The target is the acetolactate synthase small subunit.

Target sequence: MRHVLSALVMNQPGVLAHVSGMLASRAFNIDSLAVGATENPRFSRMTFVIQGDDRVLEQVRKQLEKLVNVVRVLDYQNTDMVDRDLMLVKVSTAGVGPNGEENPAARRTEIRELVDVFRGKIVDLSPAHLMVELSGQESKIEAFIDLVRPFGILELVRTGRVALARRGRITEGVEDAPDDADAQAEKAAEIEAAAAPAAA

Starting binder: MSLLEIIRKILKKLLKDEDNEENAPLIEGMFRILKKLMSALRKAANGEDPEEVKKEIEEVRKEFEKFIEENSDKLKKYLQ

Here is the predicted structure of the unmutated complex.
Amino acid sequence: MRHVLSALVMNQPGVLAHVSGMLASRAFNIDSLAVGATENPRFSRMTFVIQGDDRVLEQVRKQLEKLVNVVRVLDYQNTDMVDRDLMLVKVSTAGVGPNGEENPAARRTEIRELVDVFRGKIVDLSPAHLMVELSGQESKIEAFIDLVRPFGILELVRTGRVALARRGRITEGVEDAPDDADAQAEKAAEIEAAAAPAAA
Amino acid sequence: MSLLEIIRKILKKLLKDEDNEENAPLIEGMFRILKKLMSALRKAANGEDPEEVKKEIEEVRKEFEKFIEENSDKLKKYLQ
């Protein structure tokens, strides 16, 4: 079973390394991880797609919540959400095609028809391939991949899923607790300075 | 309008509303039917037995008609 989980994290150097190190040390089965900025520049948002049961999901959530740089974790189980993945794929139009012929123009036409049905875009064109941009839910992306596989997939990349709940905000209340960590860091710096020998 | 064109047209309309949870099983069923039809059409293009390919396409057409009938209430607005 696949679960979508989102984490609000501090936008600081090393946060991704810390999170990925925790995930690796525990051997969680993570299908994808997408990371990006939020409407508040102090924070980044990580979206995880996790393979496992509810016990695995709970373990991942608990381990993420233990990390000092992780501000909030949202489990999208039973949440009304919108989700998207973005794919770029190079599909071959060269050589012997799925129909046993070497007719790149016919192959381009067939691929173009599929792109139109899926509401994608052709973003690059060459004698030997088409590059297709497609966004959507995972089932849409996977179906397109299956349908173009007979032509030959030369190269494929995906961002991984991002998701937003239709209601509420992950950042709710976080903007209003601004500087307790900063105040604590400032106080610690004052204590450290007071303990230092007087510079002459 | 060919069977392929009809299936493409319905699927394109369904995918416009891809976030509608009611559409998810309809979209999945249409993907399955489209995959089967395109597989059969490729066999025809590769010169496989015309009678076997004709039978396969007829089976896809019957599956499509059954799918439309079973989901007619939900699909009415996409068949126009």
């Amino acid at each position: 079973m696949r679960h979508v989980l989102s984490a609000l994290v501090m936008n600081q150097p090393g946060v991704l390394a810390h999170v990925s190190g925790m995930l690796a040390s525990r051997a969680f089965n993570i299908d994808s991880l997408a990371v990006g900025a939020t409407e508040n520049p102090r924070f980044s948002r990580m979206t995880f797609v996790i393979q496992g049961d509810d016990r695995v999901l709970e373990q991942v959530r608990k381990q993420l919540e233990k990390l000092v740089n992780v501000v909030r974790v949202l489990d999208y189980q039973n949440t009304d959400m919108v989700d998207r993945d973005l794919m770029l794929v190079k599909v071959s139009t060269a050589g012997v095609g799925p129909n046993g012929e070497e007719n790149p123009a016919a192959r381009r036409t067939e691929i173009r028809e599929l792109v139109d049905v899926f509401r994608g875009k052709i973003v690059d064109l060459s004698p030997a391939h088409l590059m297709v941009e497609l966004s959507g839910q995972e089932s849409k992306i996977e179906a397109f991949i299956d349908l173009v596989r007979p032509f030959g997939i030369l190269e494929l990349v995906r961002t991984g899923r991002v998701a937003l709940a239709r209601r509420g905000r992950i950042t709710e209340g976080v903007e209003d607790a601004p500087d307790d960590a900063d105040a604590q860091a400032e106080k610690a710096a004052e204590i450290e300075a007071a303990a230092a020998p007087a510079a002459a | 309008m060919s069977l392929l064109e009809i299936i493409r047209k319905i699927l394109k309309k369904l995918l416009k509303d891809e976030d509608n949870e009611e559409n998810a099983p309809l979209i999945e069923g249409m993907f399955r039917i489209l995959k089967k039809l395109m597989s059969a059409l490729r066999k025809a293009a590769n010169g496989e037995d015309p009678e076997e390919v004709k039978k396969e396409i007829e089976e896809v057409r019957k599956e499509f008609e059954k799918f439309i009938e079973e989901n007619s209430d939900k699909l009415k607005k996409y068949l126009q």

Every structure and binding effect here is a computed prediction, plausible at best, and none has been measured.

What does p.Lys12Tyr+p.Lys16Ala do in the binder's first helix? It is predicted to impair binding. Tyr12 hydrogen-bonds to target Arg119 but gives up the lysine's salt bridge to target Asp116, while Ala16 still touches Arg119. Either the lost charge pair or the shorter side chain could be responsible.

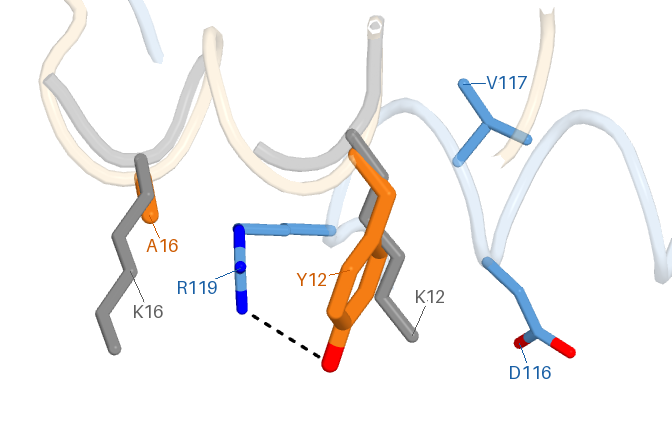
The p.Lys12Tyr+p.Lys16Ala sites beside Asp116, Val117 and Arg119, with old side chains gray, new ones orange and target residues blue. In every panel, a dashed line is a polar contact in that particular model; the text counts only contacts that most of the models share.

How does p.Phe31Leu+p.Leu34Val fare in the second helix? It ranks far worse. Leu31 keeps target Phe118 and Ala143 but no longer reaches Lys140, and Val34 still meets target Leu147. Two smaller side chains probably underfill this largely hydrophobic patch.

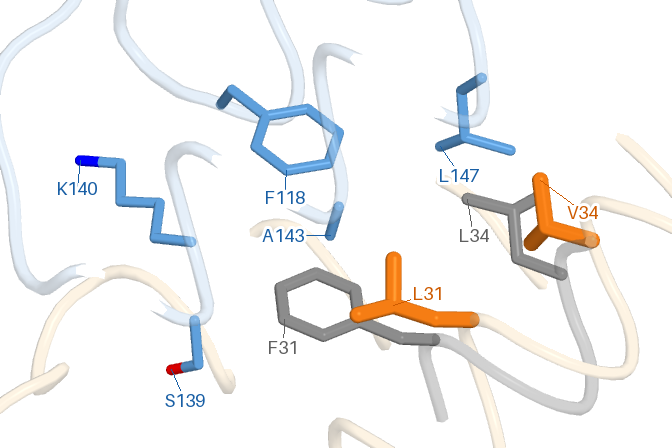
The p.Phe31Leu+p.Leu34Val sites with target Phe118, Lys140, Ala143 and Leu147.

What about p.Lys16Pro+p.Asn46Asp? The calculation disfavors it. Binder Asn46 hydrogen-bonds to the backbone of target loop residues Pro98 and Gly100, whereas aspartate, which has no side-chain donor, only grazes Pro98. Pro16 still contacts target Arg119 but may strain the first helix.

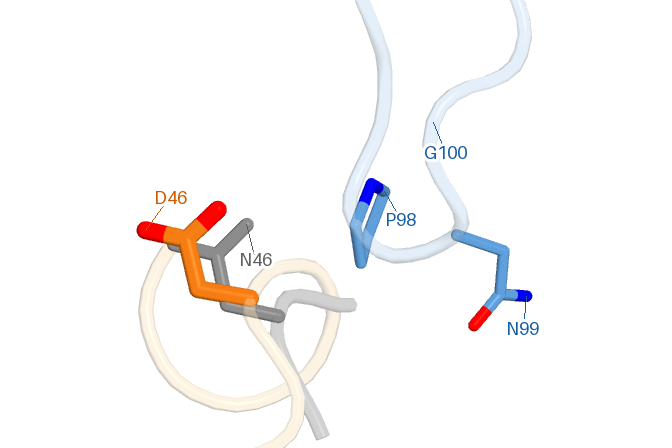
The p.Asn46Asp site with target Pro98, Asn99 and Gly100.

What happens with p.Phe31Lys+p.Asn46Gly? Predicted binding is much weaker, and the model cannot place the binder reliably. Plausible causes are a charge replacing the ring against target Phe118 and the removal of the side chain that meets the target's Pro98 loop.

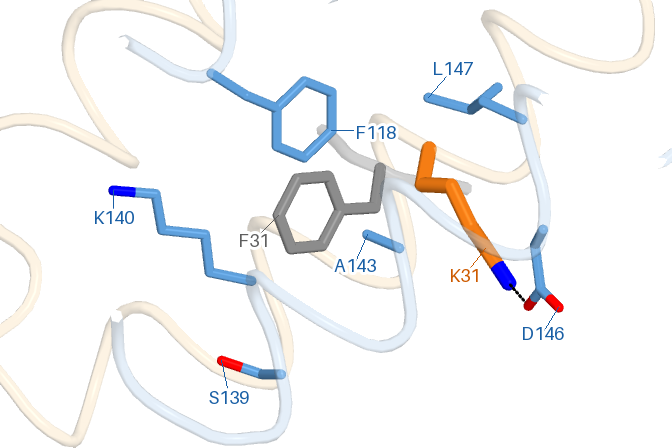
The p.Phe31Lys site with target Phe118, Lys140 and Ala143.

And p.Ala45Ser+p.Asn46Ser, at the end of the second helix? The ranking hardly moves. Ser45 rests on target Asn99 as alanine does, while Ser46 loses both hydrogen bonds to the loop's backbone. Those bonds therefore look dispensable.

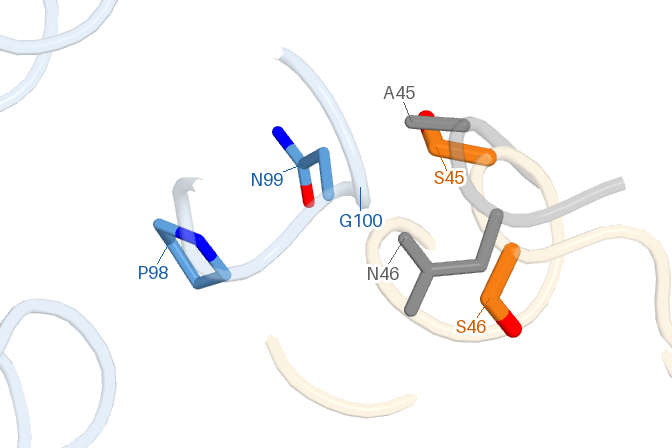
The p.Ala45Ser+p.Asn46Ser sites with target Pro98, Asn99 and Gly100.

How does p.Phe31Tyr+p.Lys35Tyr compare? It is predicted to improve binding and becomes the parent. Tyr31 retains the phenylalanine's contacts with target Phe118, Lys140 and Ala143. Tyr35 lies against target Asp146 and Leu147, giving up the salt bridge to Asp146 and the contact with Ala143. Broad aromatic surfaces may suit this patch, though neither substitution can be credited alone.

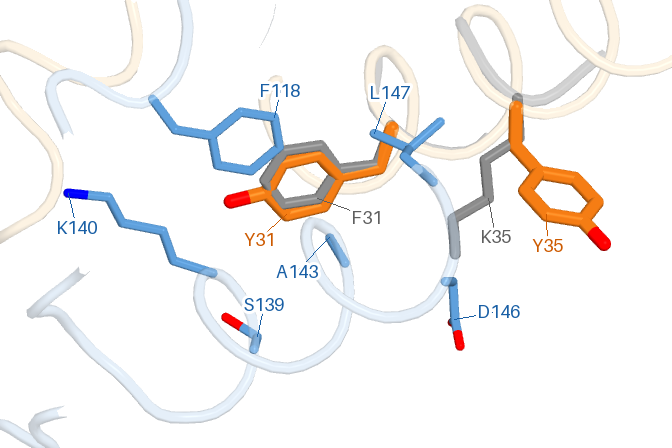
The p.Phe31Tyr+p.Lys35Tyr sites with target Phe118, Ala143, Asp146 and Leu147.

What does p.Lys12Tyr+p.Asn46Arg do to this parent? It ranks about level and is not kept. Tyr12 trades the salt bridge to target Asp116 for packing against Arg119. Binder Asn46 now only brushes the target loop, whereas Arg46 hydrogen-bonds to Pro98's backbone and lies along Asn99 and Gly100. A gain and a loss may cancel.

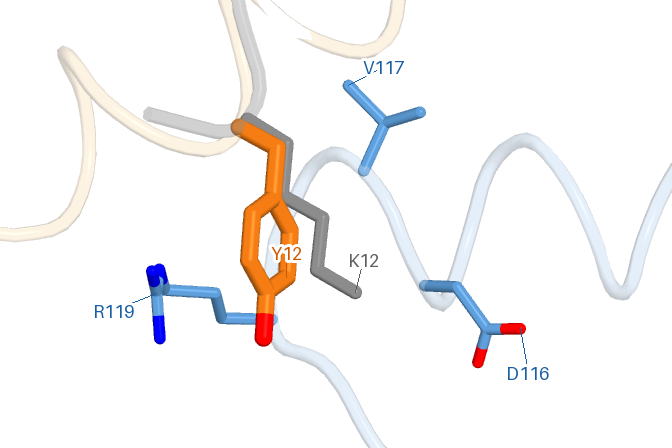
The p.Lys12Tyr site with target Asp116, Val117 and Arg119.

How does p.Lys12Tyr+p.Lys16Ala behave in the new background? Again it is expected to hurt. The salt bridge to target Asp116 goes, and Ala16 scarcely reaches target Arg119. Since Tyr12 is tolerated alongside Arg46, suspicion leans toward the loss of binder Lys16.

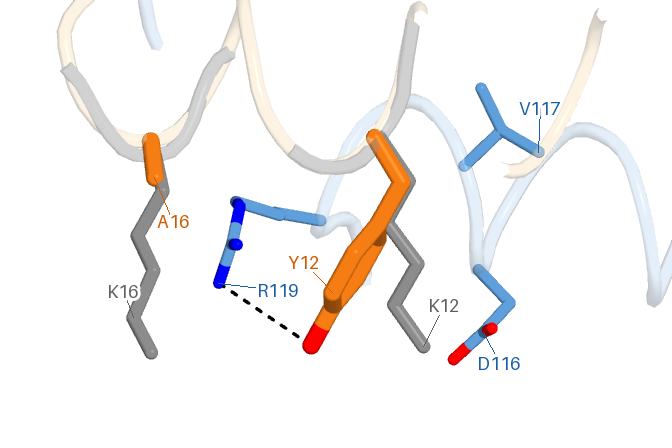
The p.Lys12Tyr+p.Lys16Ala sites with target Asp116, Val117 and Arg119.

What is the effect of p.Lys12Glu+p.Tyr35Phe? It is strongly disfavored, with no dependable binding pose. Glu12 would put a negative charge beside target Asp116, turning attraction into repulsion. That seems likelier to matter than the hydroxyl removed at binder position 35.

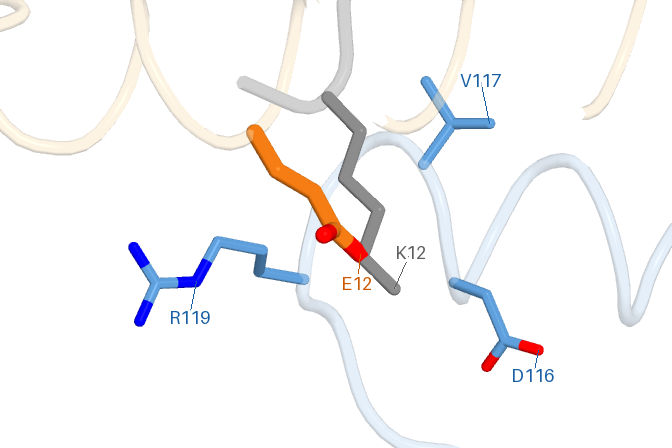
The p.Lys12Glu site with target Asp116, Val117 and Arg119.

And p.Lys12Arg+p.Tyr35Pro? Predicted binding is essentially unchanged. Arg12 preserves the salt bridge to target Asp116, though it sits near the like-charged Arg119. Pro35 keeps target Leu147 and loses Asp146. Tolerance of proline within a helix is surprising, and suggests the ring at 35 is not essential.

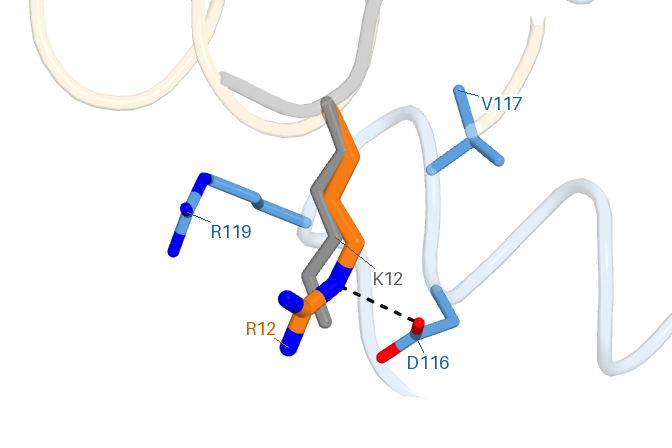
The p.Lys12Arg site with target Asp116, Val117 and Arg119.

Where does p.Lys13Asn+p.Arg42His land? It ranks alongside the parent. Binder position 13 makes no lasting target contact with either side chain. His42 exchanges the arginine's contact with target Pro150 for one with Phe151 and a hydrogen bond to Glu110, apparently an even trade.

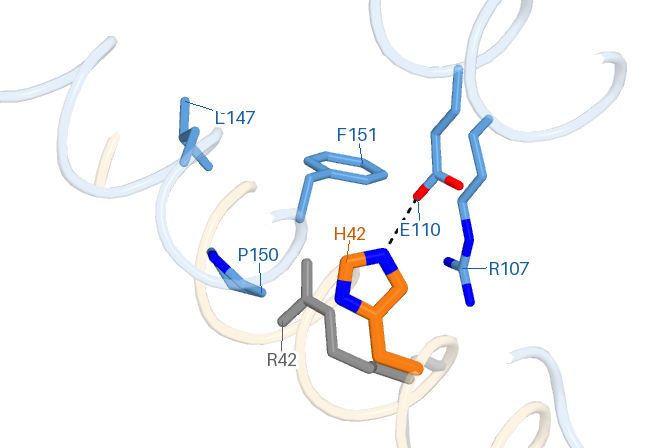
The p.Arg42His site with target Glu110, Pro150 and Phe151.

What comes of p.Arg8Ala+p.Glu28Phe? The mutant is predicted to bind more weakly. Binder Arg8 spans target Glu113 and Val117, but alanine hardly reaches even Val117. Phe28, in the second helix, settles against target Ser139, a small polar partner that probably offers a ring little in compensation.

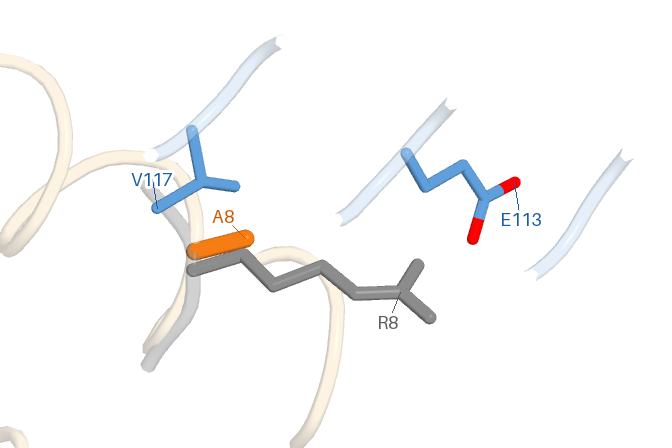
The p.Arg8Ala site with target Glu113 and Val117.

How about p.Lys16Gln+p.Asp19Leu? It ranks much worse, and its placement on the target is uncertain. In the parent, Lys16 leans on target Arg119, and Asp19, in the loop after the first helix, forms a salt bridge with target Arg84. Leucine cannot pair with that charge, which may explain much of the drop.

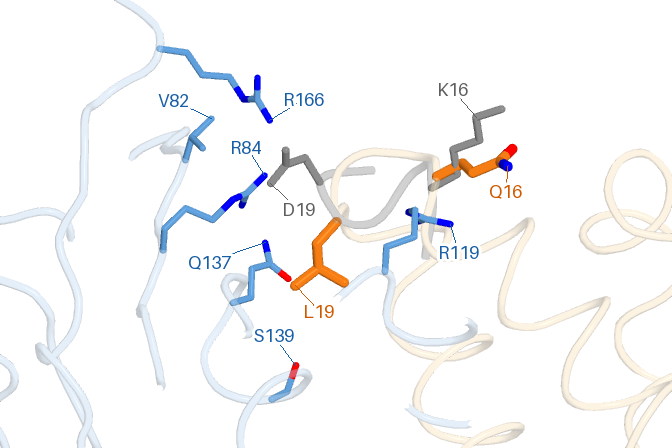
The p.Lys16Gln+p.Asp19Leu mutant laid onto the parent's pose, with target Arg84, Arg119 and Gln137.

What does the calculation make of p.Leu15Tyr+p.Glu18Asp? It predicts sharply impaired binding and settles on no convincing pose. The parent's Leu15 nestles against target Val117, Phe118 and Lys140, while its Glu18 pairs with Lys140 and hydrogen-bonds to the backbone of target Gln137. Tyrosine may be too bulky, and aspartate too short.

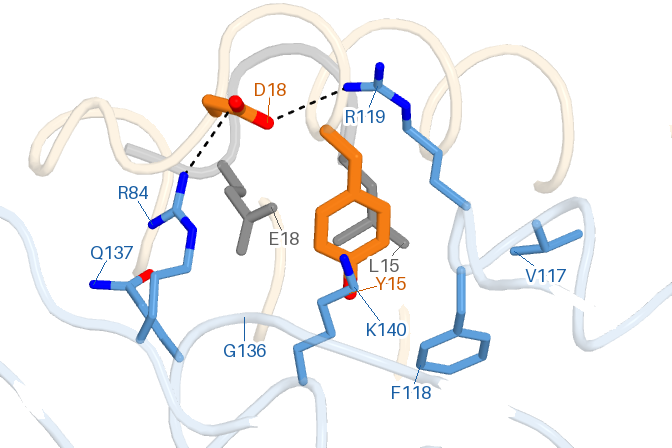
The p.Leu15Tyr+p.Glu18Asp sites with target Val117, Phe118, Gln137 and Lys140.

What follows from p.Glu18Asn+p.Leu34Lys? A large loss in predicted binding, without a trustworthy complex to inspect. Asn18 lacks the charge to pair with target Lys140, and Lys34 would bring a charge up against the hydrophobic target Leu147. Either could be enough.

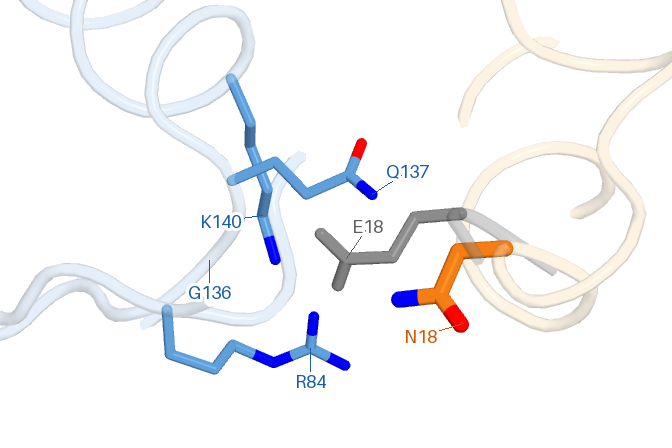
The p.Glu18Asn site laid onto the parent's pose, with target Arg84, Gln137 and Lys140.

How does p.Ala24Gln+p.Asn46Arg perform? It is predicted to bind more tightly and is carried forward as the parent. Gln24, early in the second helix, hydrogen-bonds to target Ser139, where alanine has no stable contact. Arg46 covers target Pro98, Asn99 and Gly100 and bonds to Pro98's backbone. Longer polar side chains seem to extend the interface at both ends of this helix, although their separate shares are unknown.

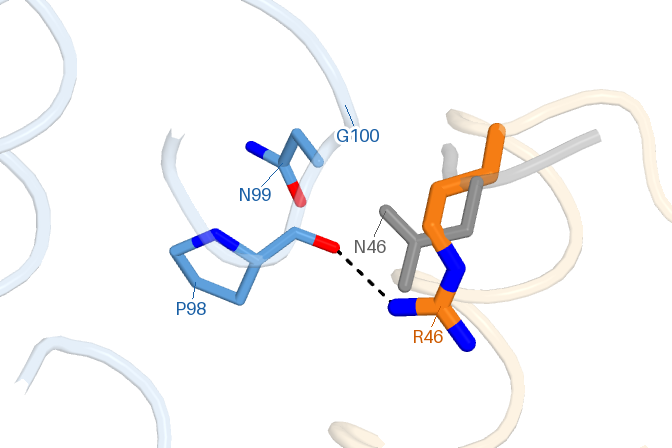
The p.Asn46Arg site with target Pro98, Asn99 and Gly100.

What happens with p.Lys12Tyr+p.Glu51Gly? The calculation is indifferent. Tyr12 forfeits the salt bridge to target Asp116 but gains a backbone hydrogen bond with target Arg119. Binder position 51, in the third helix, stays clear of the target. The salt bridge thus appears replaceable when Lys16 is retained.

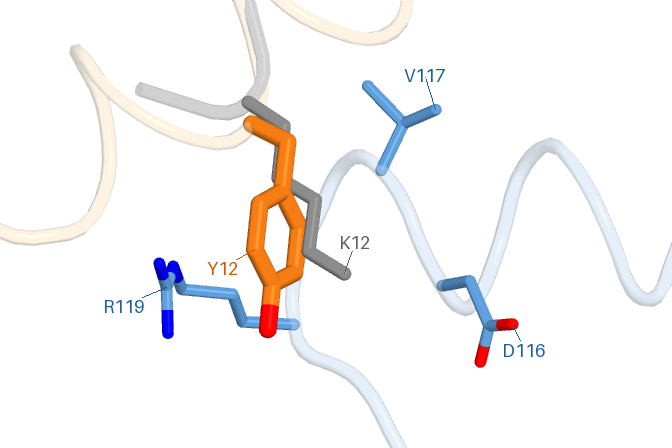
The p.Lys12Tyr site with target Asp116, Val117 and Arg119.

And p.Arg8Met+p.Glu69Ala? No real change in binding is predicted, so the parent stays. Met8 loses target Glu113 but still packs against Val117, and binder position 69 lies away from the interface. Set beside the alanine mutant, this hints that reach matters more than charge at position 8.

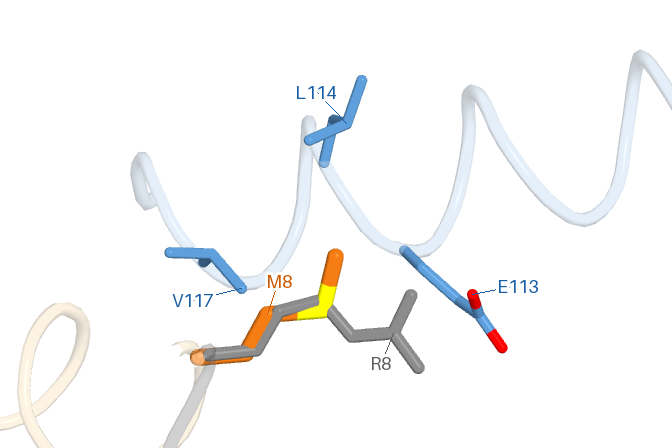
The p.Arg8Met site with target Glu113, Leu114 and Val117.

The best design overall is p.Ala24Gln+p.Phe31Tyr+p.Lys35Tyr+p.Asn46Arg, which ranks above the starting binder and has a confidently predicted interface.

Its sequence: MSLLEIIRKILKKLLKDEDNEENQPLIEGMYRILYKLMSALRKAARGEDPEEVKKEIEEVRKEFEKFIEENSDKLKKYLQ

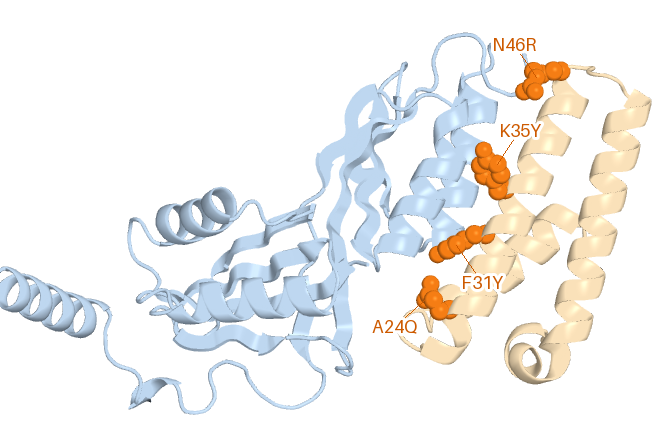
The final complex, with the target pale blue, the binder pale orange and side chains that differ from the start as orange spheres.

What does this target want from a binder? With substitutions tested only in pairs, the answer is an inference. The predictions favor a well-filled hydrophobic center, with binder Leu15, an aromatic residue at 31 and Leu34 covering target Val117, Phe118, Ala143 and Leu147. Tyrosine fits at neighboring position 35, though that site is more forgiving.

Around this center, they favor acidic binder Glu18 and Asp19 facing target Lys140 and Arg84, a long side chain at 8 over target Val117, and Lys16 against target Arg119. Binder position 12 accepts lysine, arginine or, with Lys16 present, tyrosine. At the edges, binder Gln24 and Arg46 are favored together, reaching target Ser139 and the Pro98 loop.

The calculations argue against shrinking or charging binder positions 31 and 34, enlarging Leu15, shortening or neutralizing the loop's acidic residues, replacing Lys16, and placing a negative charge opposite target Asp116.